Student: A phenylalanine stands out on the N-terminal loop of the target, phosphoribosylaminoimidazole-succinocarboxamide synthase from Synechococcus sp. That loop and neighbouring strands and helices form the site for a 66-residue minibinder with two helices.

The target is: MPFSPQELLYEGKAKRIYRTADPRVYLCQYKDDATAFNAQKRGSIAGKGEVNCTVSSHVFAYLAQQGIPNHFLAQTGPTEMQVRALHILPLEVVVRNRTAGSLCKRLGLEQGLPIQPPLVEFYYKNDALGDPLVTPDHIRLLQLATPEQVERLGSLALAINNHLQAFWRSCRLELVDFKLEFGLDEKGEILLADEISPDTCRLWDRGGSEPRVLDKDLFRFDLGDPVAGYQEVLQRVLQAVGSQFLL

The starting binder is: DPGETEAERQRRIRRYRLLILSLRLHIRTLRAIRRRSSDPEFYAAVIAYFREVLREKIRKLREALA

The two are predicted to dock like this:
């Protein structure tokens, strides 16, 4: 079997990464484990791994159709995704369309205010340092990516934001902000990696009298039933994909 | 499966149906990527493998429905 799983390469908070028989392909296994606040809050959300694997699979396929290069190859099980093996850049790229999360506390902003144009932020992926916010000059100082790569990451993140806003709107959800990770292929080309899911996106339903949170903030702040919330996002994604498939 | 409850069987059927839907859509996307790729032989091998996975999941769904 050319893509059968082999040794475990890495186990993170949300996923396990395995080599396959082909060195160009990895297997991502999604977990139900949930953590927040630098692992100070821990739990399990039944079915989260299946939701995030399935949602990410459909989002990556959509982004590929829109011309966004990414690591996704296929979903091969309920919690299993096969992806291209990449050299992951030690950066998180965040795009914000409304004020929320740490931005509000850091800058003294009220939550929920529109941001025009969208805000792009970079964070250094380093658990020991608490994933600090970094500027392009810090990225150059630390040699995390070249200035050209940083410029491409920024422009890619904004293009992805445009497509994701359209995708989540088709699910009747507003994309508040999200986190991206990128890797390099063997030719040095930048590809989108990691996952696009309720764990990496803030998703609000603003169709009623009060906004509803349908993302990992349900777990972070005990705002409702995270099992039901993740399942609702899955159902909306499947409905949107089914409509687009028939068109 | 003689040890499986009806609820467990229905969850397994739903999982196979969702996975079959995903694989069909993803194989279409991979064919489009292959047409533009500088490495079409890699994507041909990937597509061939996932077509095998798709056939296996369809067979498993048929067994679960029987």
């Amino acid at each position: 079997m050319p893509f059968s799983p082999q040794e475990l390469l890495y186990e993170g908070k949300a996923k396990r990464i395995y080599r396959t028989a082909d060195p160009r392909v990895y297997l991502c296994q999604y977990k139900d484990d949930a953590t927040a606040f630098n692992a100070q809050k821990r739990g399990s959300i039944a079915g989260k791994g299946e939701v995030n694997c399935t949602v990410s699979s459909h989002v990556f396929a959509y982004l590929a159709q829109q011309g966004i290069p990414n690591h996704f190859l296929a979903q091969t099980g309920p919690t299993e995704m096969q992806v291209r093996a990449l050299h992951i850049l030690p950066l998180e790229v965040v795009v914000r369309n409304r004020t929320a999360g740490s931005l509000c506390k850091r800058l003294g902003l009220e939550q929920g205010l529109p941001i025009q144009p969208p805000l792009v932020e970079f964070y250094y992926k380093n658990d020991a340092l608490g994933d600090p916010l970094v500027t392009p000059d810090h990225i150059r100082l630390l040699q995390l990516a070249t200035p050209e790569q940083v410029e491409r990451l920024g422009s890619l993140a904004l293009a992805i934001n445009n497509h994701l806003q359209a995708f989540w709107r088709s699910c009747r959800l507003e994309l508040v902000d999200f986190k991206l990770e990128f890797g390099l292929d063997e030719k040095g080309e930048i590809l989108l990696a990691d996952e696009i899911s309720p764990d990496t996106c803030r998703l609000w339903d603003r169709g009623g009298s009060e906004p509803r949170v349908l993302d990992k903030d349900l777990f972070r702040f005990d705002l409702g039933d995270p099992v039901a919330g993740y399942q609702e996002v899955l159902q909306r994604v499947l409905q949107a994909v089914g409509s687009q498939f028939l068109l | 499966d003689p040890g499986e409850t009806e609820a467990e069987r229905q969850r397994r059927i739903r999982r196979y149906r969702l996975l079959i839907l995903s694989l069909r859509l993803h194989i279409r996307t991979l064919r489009a990527i292959r047409r533009r790729s500088s490495d079409p032989e890699f994507y041909a091998a990937v597509i061939a493998y996932f077509r095998e996975v798709l056939r296996e999941k369809i067979r498993k769904l048929r067994e679960a429905l029987a």

Tutor: Every structure and binding effect we discuss is computed, and none is an experimental measurement.

Student: Is the p.Leu25Met candidate predicted to bind more tightly than the starting design, our incumbent?

Tutor: No; predicted binding is weaker. Methionine on the binder's first helix still meets target Phe245, as leucine does. Elsewhere, contacts with target Pro78 and Leu73 disappear, along with a hydrogen bond to His58, so the more flexible side chain may seat the helix differently.

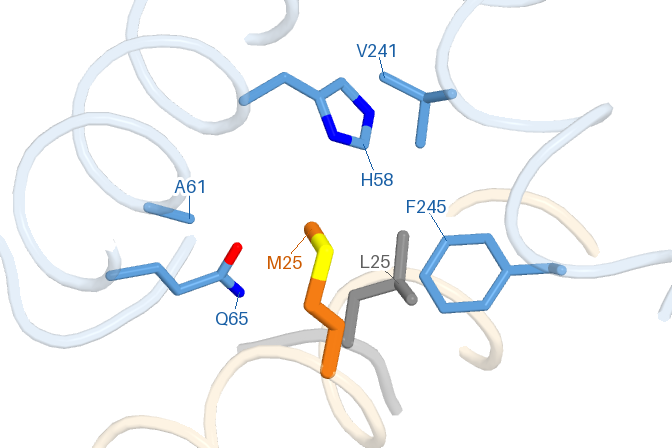
The p.Leu25Met replacement near target Gln65, Val241 and Phe245, with the old side chain gray, the new one orange and target residues blue. Here and below, any dashes link polar atoms that lie close in one sampled model; the description keeps to bonds found in a majority of the models.

Student: Should I expect p.Leu30Trp to leave binding intact, or change it?

Tutor: Expect a large change for the worse. Leu30, on the binder's first helix, rests against target Leu73, and with tryptophan the binder has no reliable placement. The bulky ring probably cannot fit against that strand.

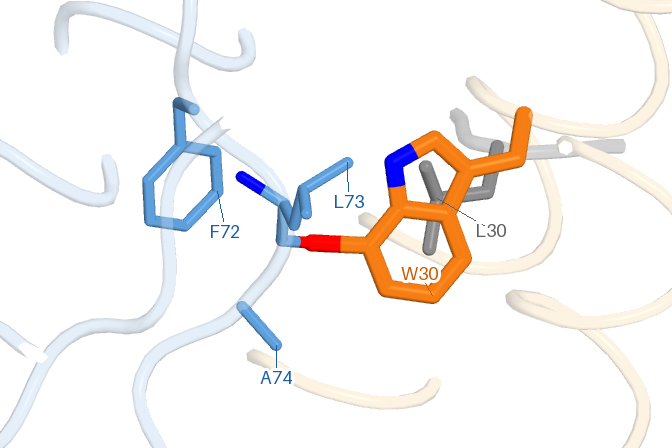
The p.Leu30Trp replacement beside target Phe72, Leu73 and Ala74.

Student: Is binding enhanced by p.Thr29Gln + p.Ala45Arg?

Tutor: No, it is predicted to diminish. On the first helix, position 29 trades a hydrogen bond to target Gln65 for one to the backbone of Ala61. On the second, alanine only grazes target Phe3, whereas arginine forms a salt bridge with target Asp22. Despite these new polar links, contacts with target His58, Leu73 and Pro78 are lost. Neither replacement can be blamed alone.

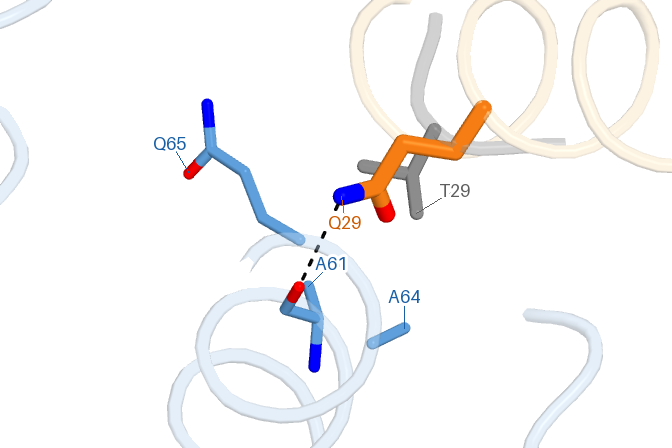
The p.Thr29Gln replacement beside target Ala61, Ala64 and Gln65.

Student: Does p.Leu18Arg + p.Phe50Leu bind more tightly than the incumbent?

Tutor: Yes, slightly, in the prediction, and both replacements carry forward. Arginine on the first helix keeps leucine's contact with target Leu238, plausibly through its hydrocarbon stem. On the second helix, Phe50 touches target Leu73, Ala74, Thr76 and Gln82, while leucine retains only Ala74. The hydrogen bond to target His58 also goes, so the contacts do not explain the gain.

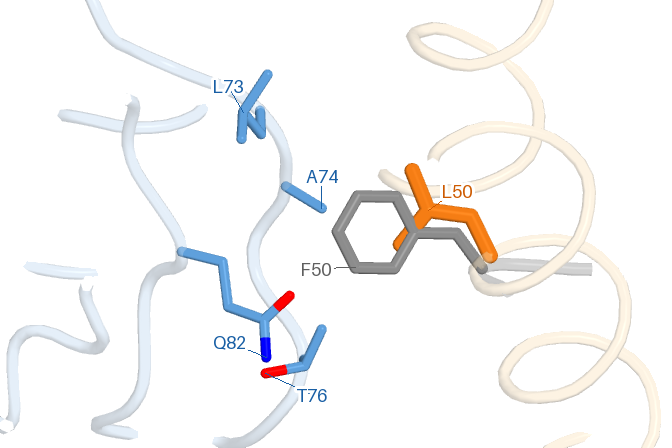
The p.Phe50Leu replacement near target Leu73, Ala74, Thr76 and Gln82.

Student: Should I expect p.Val46Phe to preserve binding, or change it?

Tutor: Expect a change for the better, making this the incumbent. Valine on the second helix touches target Phe3 and Leu73. Phenylalanine keeps those and reaches target Val25, Ala74 and Gln82, apparently filling a largely nonpolar space between the N-terminal loop and the strands. The gain comes even though binder Thr29 loses its hydrogen bond to target Gln65.

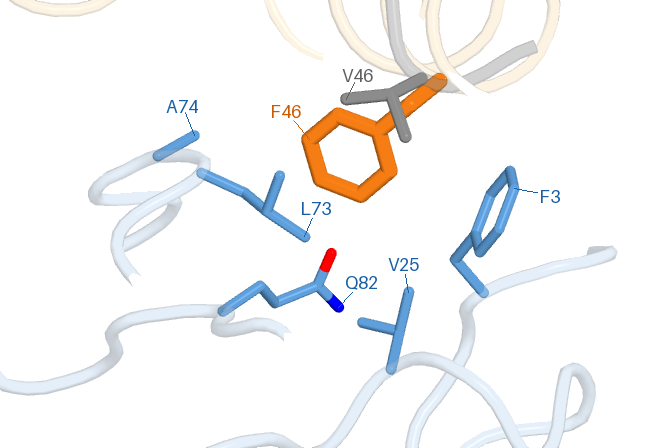
The p.Val46Phe replacement among target Phe3, Val25, Leu73, Ala74 and Gln82.

Student: Does p.Leu19Asn + p.Arg28Ile enhance binding?

Tutor: No, modelled binding is slightly diminished. Both positions lie on the first helix. Leu19 lies along target Gln75, Thr76 and Gly77, whereas asparagine makes a hydrogen bond to the Gln75 backbone. Binder Arg28 only brushes target Phe245, and isoleucine finds no lasting partner. The hydrogen bond may be poor compensation for leucine's packing, though the pair leaves the cause open.

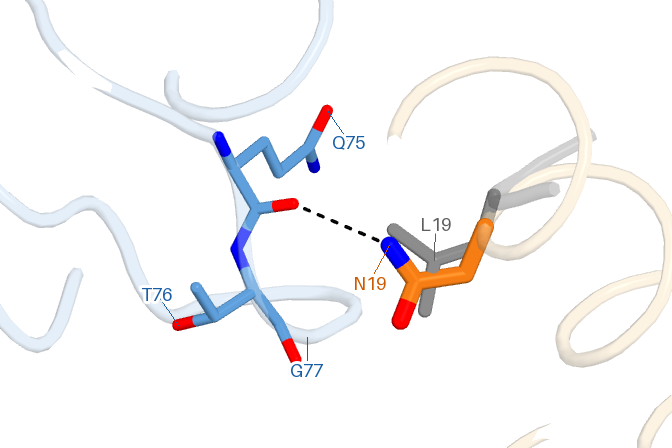
The p.Leu19Asn replacement beside target Gln75, Thr76 and Gly77.

Student: Does the p.Ser38Phe candidate bind more tightly than the incumbent?

Tutor: No, computed binding is essentially unchanged. Serine, in the loop joining the binder's helices, hydrogen-bonds to target Lys187. Phenylalanine leans against that lysine instead, which seems an even trade, and serine stays.

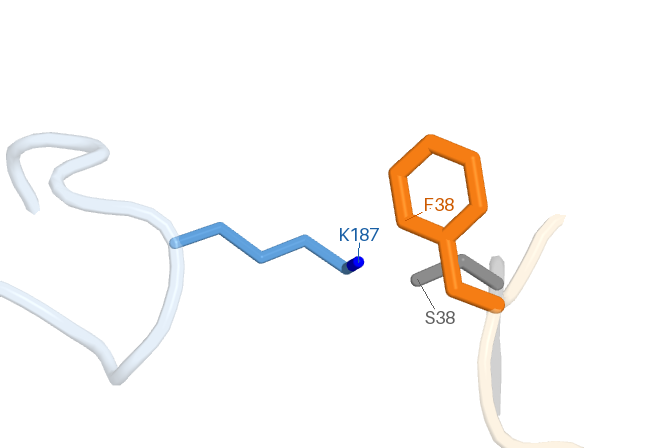
The p.Ser38Phe replacement next to target Lys187.

Student: Would p.Thr29Val leave binding intact, or change it?

Tutor: It changes predicted binding for the better and joins the incumbent. Thr29 by now only skims target Ala61, Ala64 and Gln65, while valine settles against Gln65. Valine has a similar shape, with a methyl in place of the hydroxyl. It may help by removing a polar group that no longer has a partner on the target.

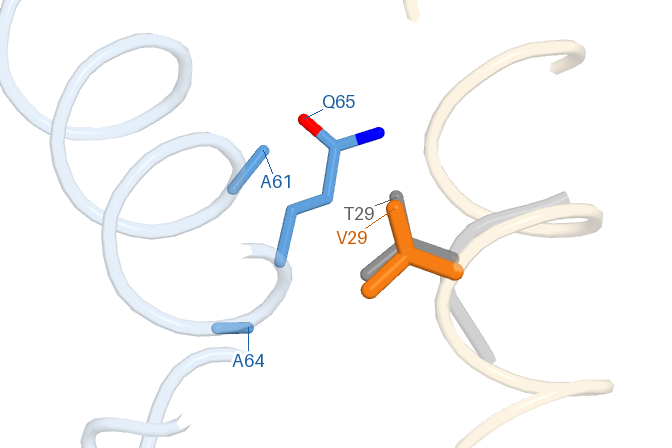
The p.Thr29Val replacement beside target Ala61, Ala64 and Gln65.

Student: Is binding enhanced by p.Leu30Ile?

Tutor: No, the prediction has it diminished. Either side chain touches target Leu73. Hydrogen bonds appear to target His58 and the Leu247 backbone, but binder Arg18 loses a salt bridge to target Glu50, and binder Tyr43 its hydrogen bond to target Arg84. Taken with tryptophan, this suggests that position 30 is sensitive to shape as well as size.

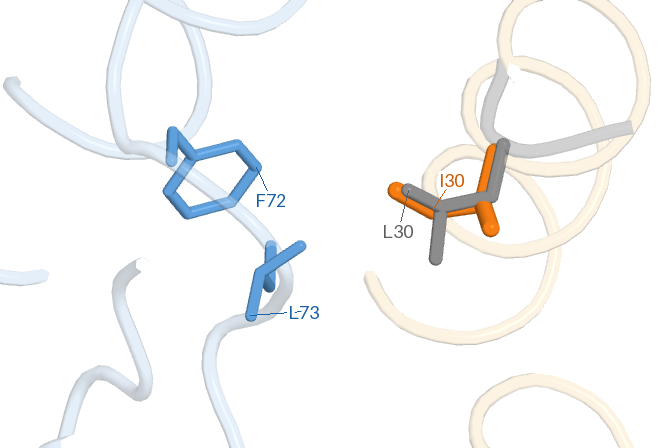
The p.Leu30Ile replacement beside target Phe72 and Leu73.

Student: Does p.Ser38Asp give tighter binding than the incumbent?

Tutor: No, predicted binding is about the same. Aspartate turns the hydrogen bond with target Lys187 into a salt bridge, while binder Arg15 and Arg18 lose theirs with target Glu50. These effects may cancel, or a charge pair between loops may simply be worth little in water.

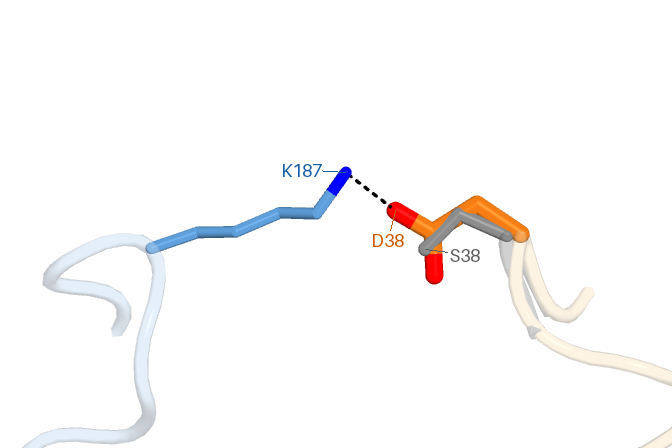
The p.Ser38Asp replacement next to target Lys187.

Student: Should I expect p.His26Phe to leave binding intact, or change it?

Tutor: Expect an improvement, and this candidate becomes the incumbent. Histidine on the first helix touches target Phe72, Ala74 and Gln75 and hydrogen-bonds to the Gln75 backbone. Phenylalanine gives up that bond but keeps those neighbours and adds Ser57, His58 and Ala61 on a target helix. Binder Ser22 also regains its hydrogen bond to target His58. A nonpolar ring seems to fill this recess between helix and strand better.

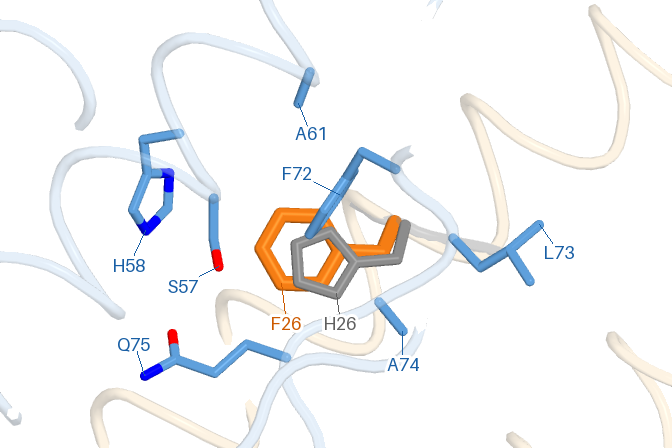
The p.His26Phe replacement among target Ser57, His58, Ala61, Phe72, Ala74 and Gln75.

Student: Is binding enhanced by p.Arg28Phe + p.Phe46Met?

Tutor: No, it is essentially unaltered in the model, so neither is kept. Position 28 goes from having no stable partner to grazing target Gln65. Methionine holds target Phe3 and Val25 but lets go of Leu73, Ala74 and Gln82. Elsewhere a hydrogen bond forms to the target's Thr76 backbone and the one to Arg84 breaks. The contacts leave it unclear why the reduced packing is tolerated.

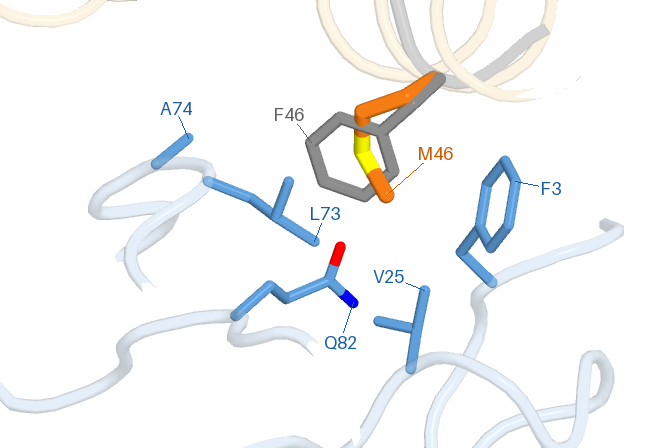
The p.Phe46Met replacement among target Phe3, Val25, Leu73, Ala74 and Gln82.

Student: Does p.Tyr49Met bind more tightly than the incumbent?

Tutor: No, modelled binding hardly moves. Tyrosine on the second helix covers target Met1 and Phe3, and methionine keeps only Phe3. Among other shifts, binder Leu50 and Val53 pick up target Phe3 and Pro2 respectively, so neighbours may make up the difference.

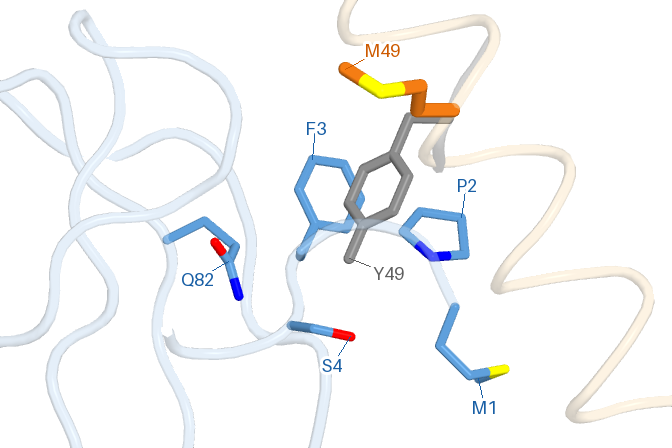
The p.Tyr49Met replacement near target Met1, Pro2, Phe3 and Ser4.

Student: Should I expect p.Ser38Tyr to change binding, or leave it intact?

Tutor: Expect it to remain intact, with no gain. Tyrosine replaces serine's hydrogen bond to target Lys187 with one to Asp185 and lies against the lysine. Binder Asp39, however, comes close to the like charge of target Glu186. With phenylalanine and aspartate also making little difference, this loop position looks permissive.

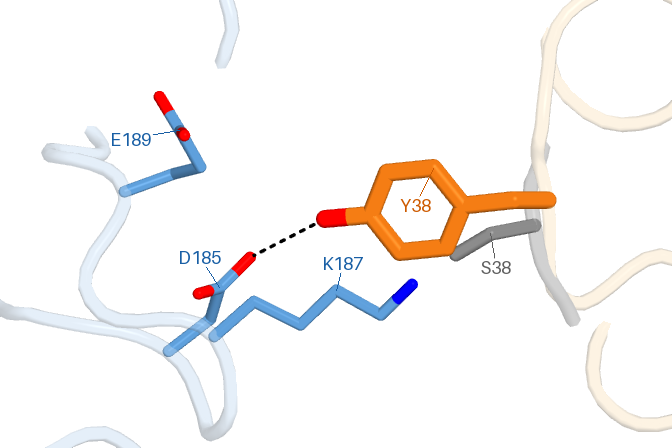
The p.Ser38Tyr replacement near target Asp185, Lys187 and Glu189.

Student: Does p.Arg18Tyr + p.Ala45Leu enhance binding?

Tutor: No, predicted binding is essentially unaltered. Position 18 leaves target Leu238 and hydrogen-bonds to target Glu50 and Thr54, while leucine at 45 touches target Phe3 as alanine now does. Other contacts appear, but binder Leu21, Tyr43 and Tyr49 lose target Phe245, Arg84 and Met1 respectively. The interface seems to be rearranged without net benefit.

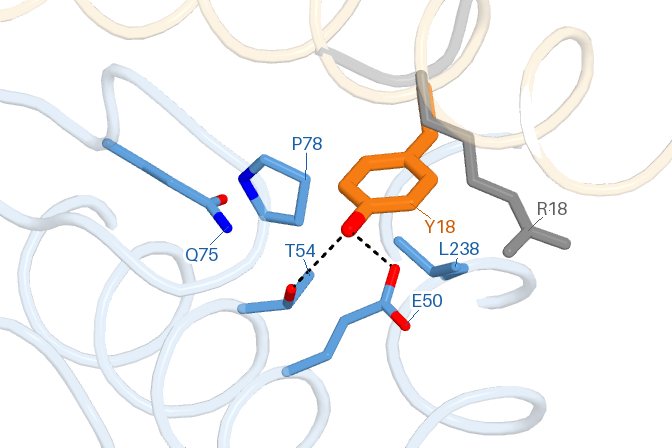
The p.Arg18Tyr replacement near target Glu50, Thr54 and Leu238.

Student: Does p.Leu19Thr + p.Phe26Tyr bind more tightly than the incumbent?

Tutor: No; predicted binding is far weaker, and the binder's position is too uncertain to read new contacts. In the incumbent, Leu19 covers target Gln75 through Gly77, and binder Phe26 fills the recess by target His58. Threonine is shorter and more polar than leucine, and tyrosine's hydroxyl may crowd the recess. Either or both could be responsible.

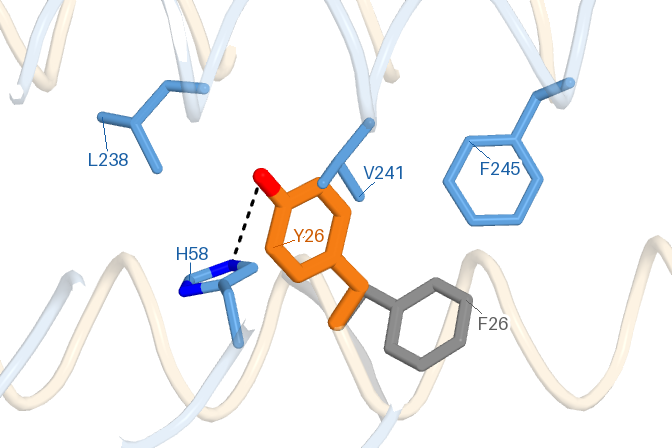
The p.Phe26Tyr replacement, with the old binder laid onto the new pose, near target His58, Leu238, Val241 and Phe245.

Student: Should I expect p.Arg15Phe to leave binding intact, or change it?

Tutor: Expect it to stay about the same, so arginine remains. That arginine, on the first helix, forms a salt bridge with target Glu50, whereas phenylalanine lies against target Gly77 and Pro78. Binder Leu19 loses target Gly77 and binder Phe26 loses target His58, so the new packing may only offset the losses.

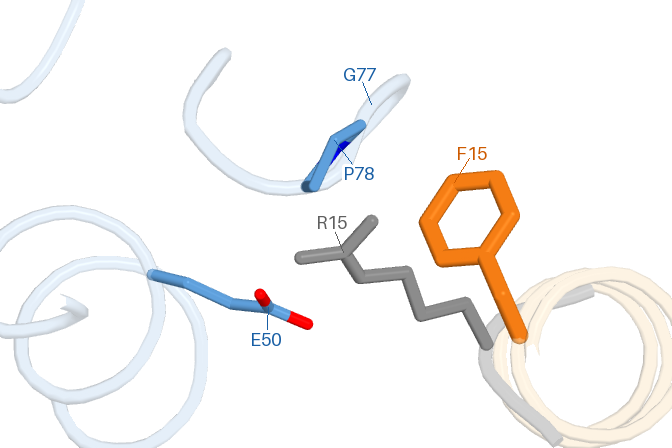
The p.Arg15Phe replacement near target Glu50, Gly77 and Pro78.

Student: Is binding enhanced by p.Leu19Asn alone?

Tutor: No, predicted binding is greatly diminished. Leucine's contacts with target Gln75, Thr76 and Gly77 vanish, asparagine finds no consistent partner, and the binder sits differently. This suggests that nonpolar packing here helps hold the helix in place. The earlier candidate containing this replacement suffers only slightly, but it differs at binder positions 26, 28 and 29, so the cost seems to depend on context.

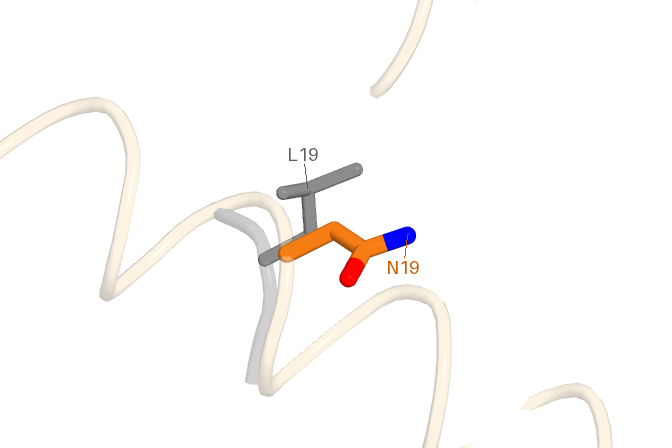
The p.Leu19Asn replacement, with the old binder laid onto the new pose and no target residue close enough to draw.

Student: Which design comes out best overall?

Tutor: The best carries p.Leu18Arg + p.His26Phe + p.Thr29Val + p.Val46Phe + p.Phe50Leu, has a confidently modelled interface, and is predicted to bind far better than the start.

Its sequence is: DPGETEAERQRRIRRYRRLILSLRLFIRVLRAIRRRSSDPEFYAAFIAYLREVLREKIRKLREALA

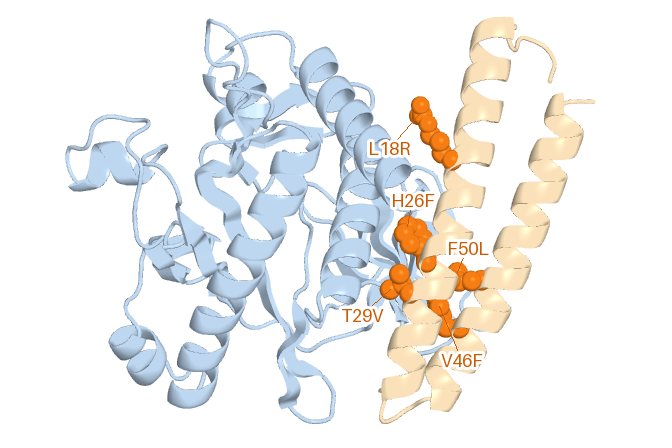
The whole final complex, with the target pale blue, the binder pale orange and side chains that differ from the start as orange spheres.

Student: What does this target want from a binder?

Tutor: The predictions favor well-fitted nonpolar side chains around the target's stretch from Phe72 to Gly77. On the binder, that means phenylalanine at 26 reaching toward target His58, phenylalanine at 46 beside target Phe3 and Val25, leucines at 19 and 30, and a small nonpolar valine at 29. Methionine at 46 appears tolerable, though it is seen only in a pair.

Binder positions 15, 38 and 49 accept other side chains without predicted gain, and new hydrogen bonds or salt bridges are no guarantee of improvement. The predictions argue against a short polar residue at 19, extra bulk or different branching at 30, and methionine at 25.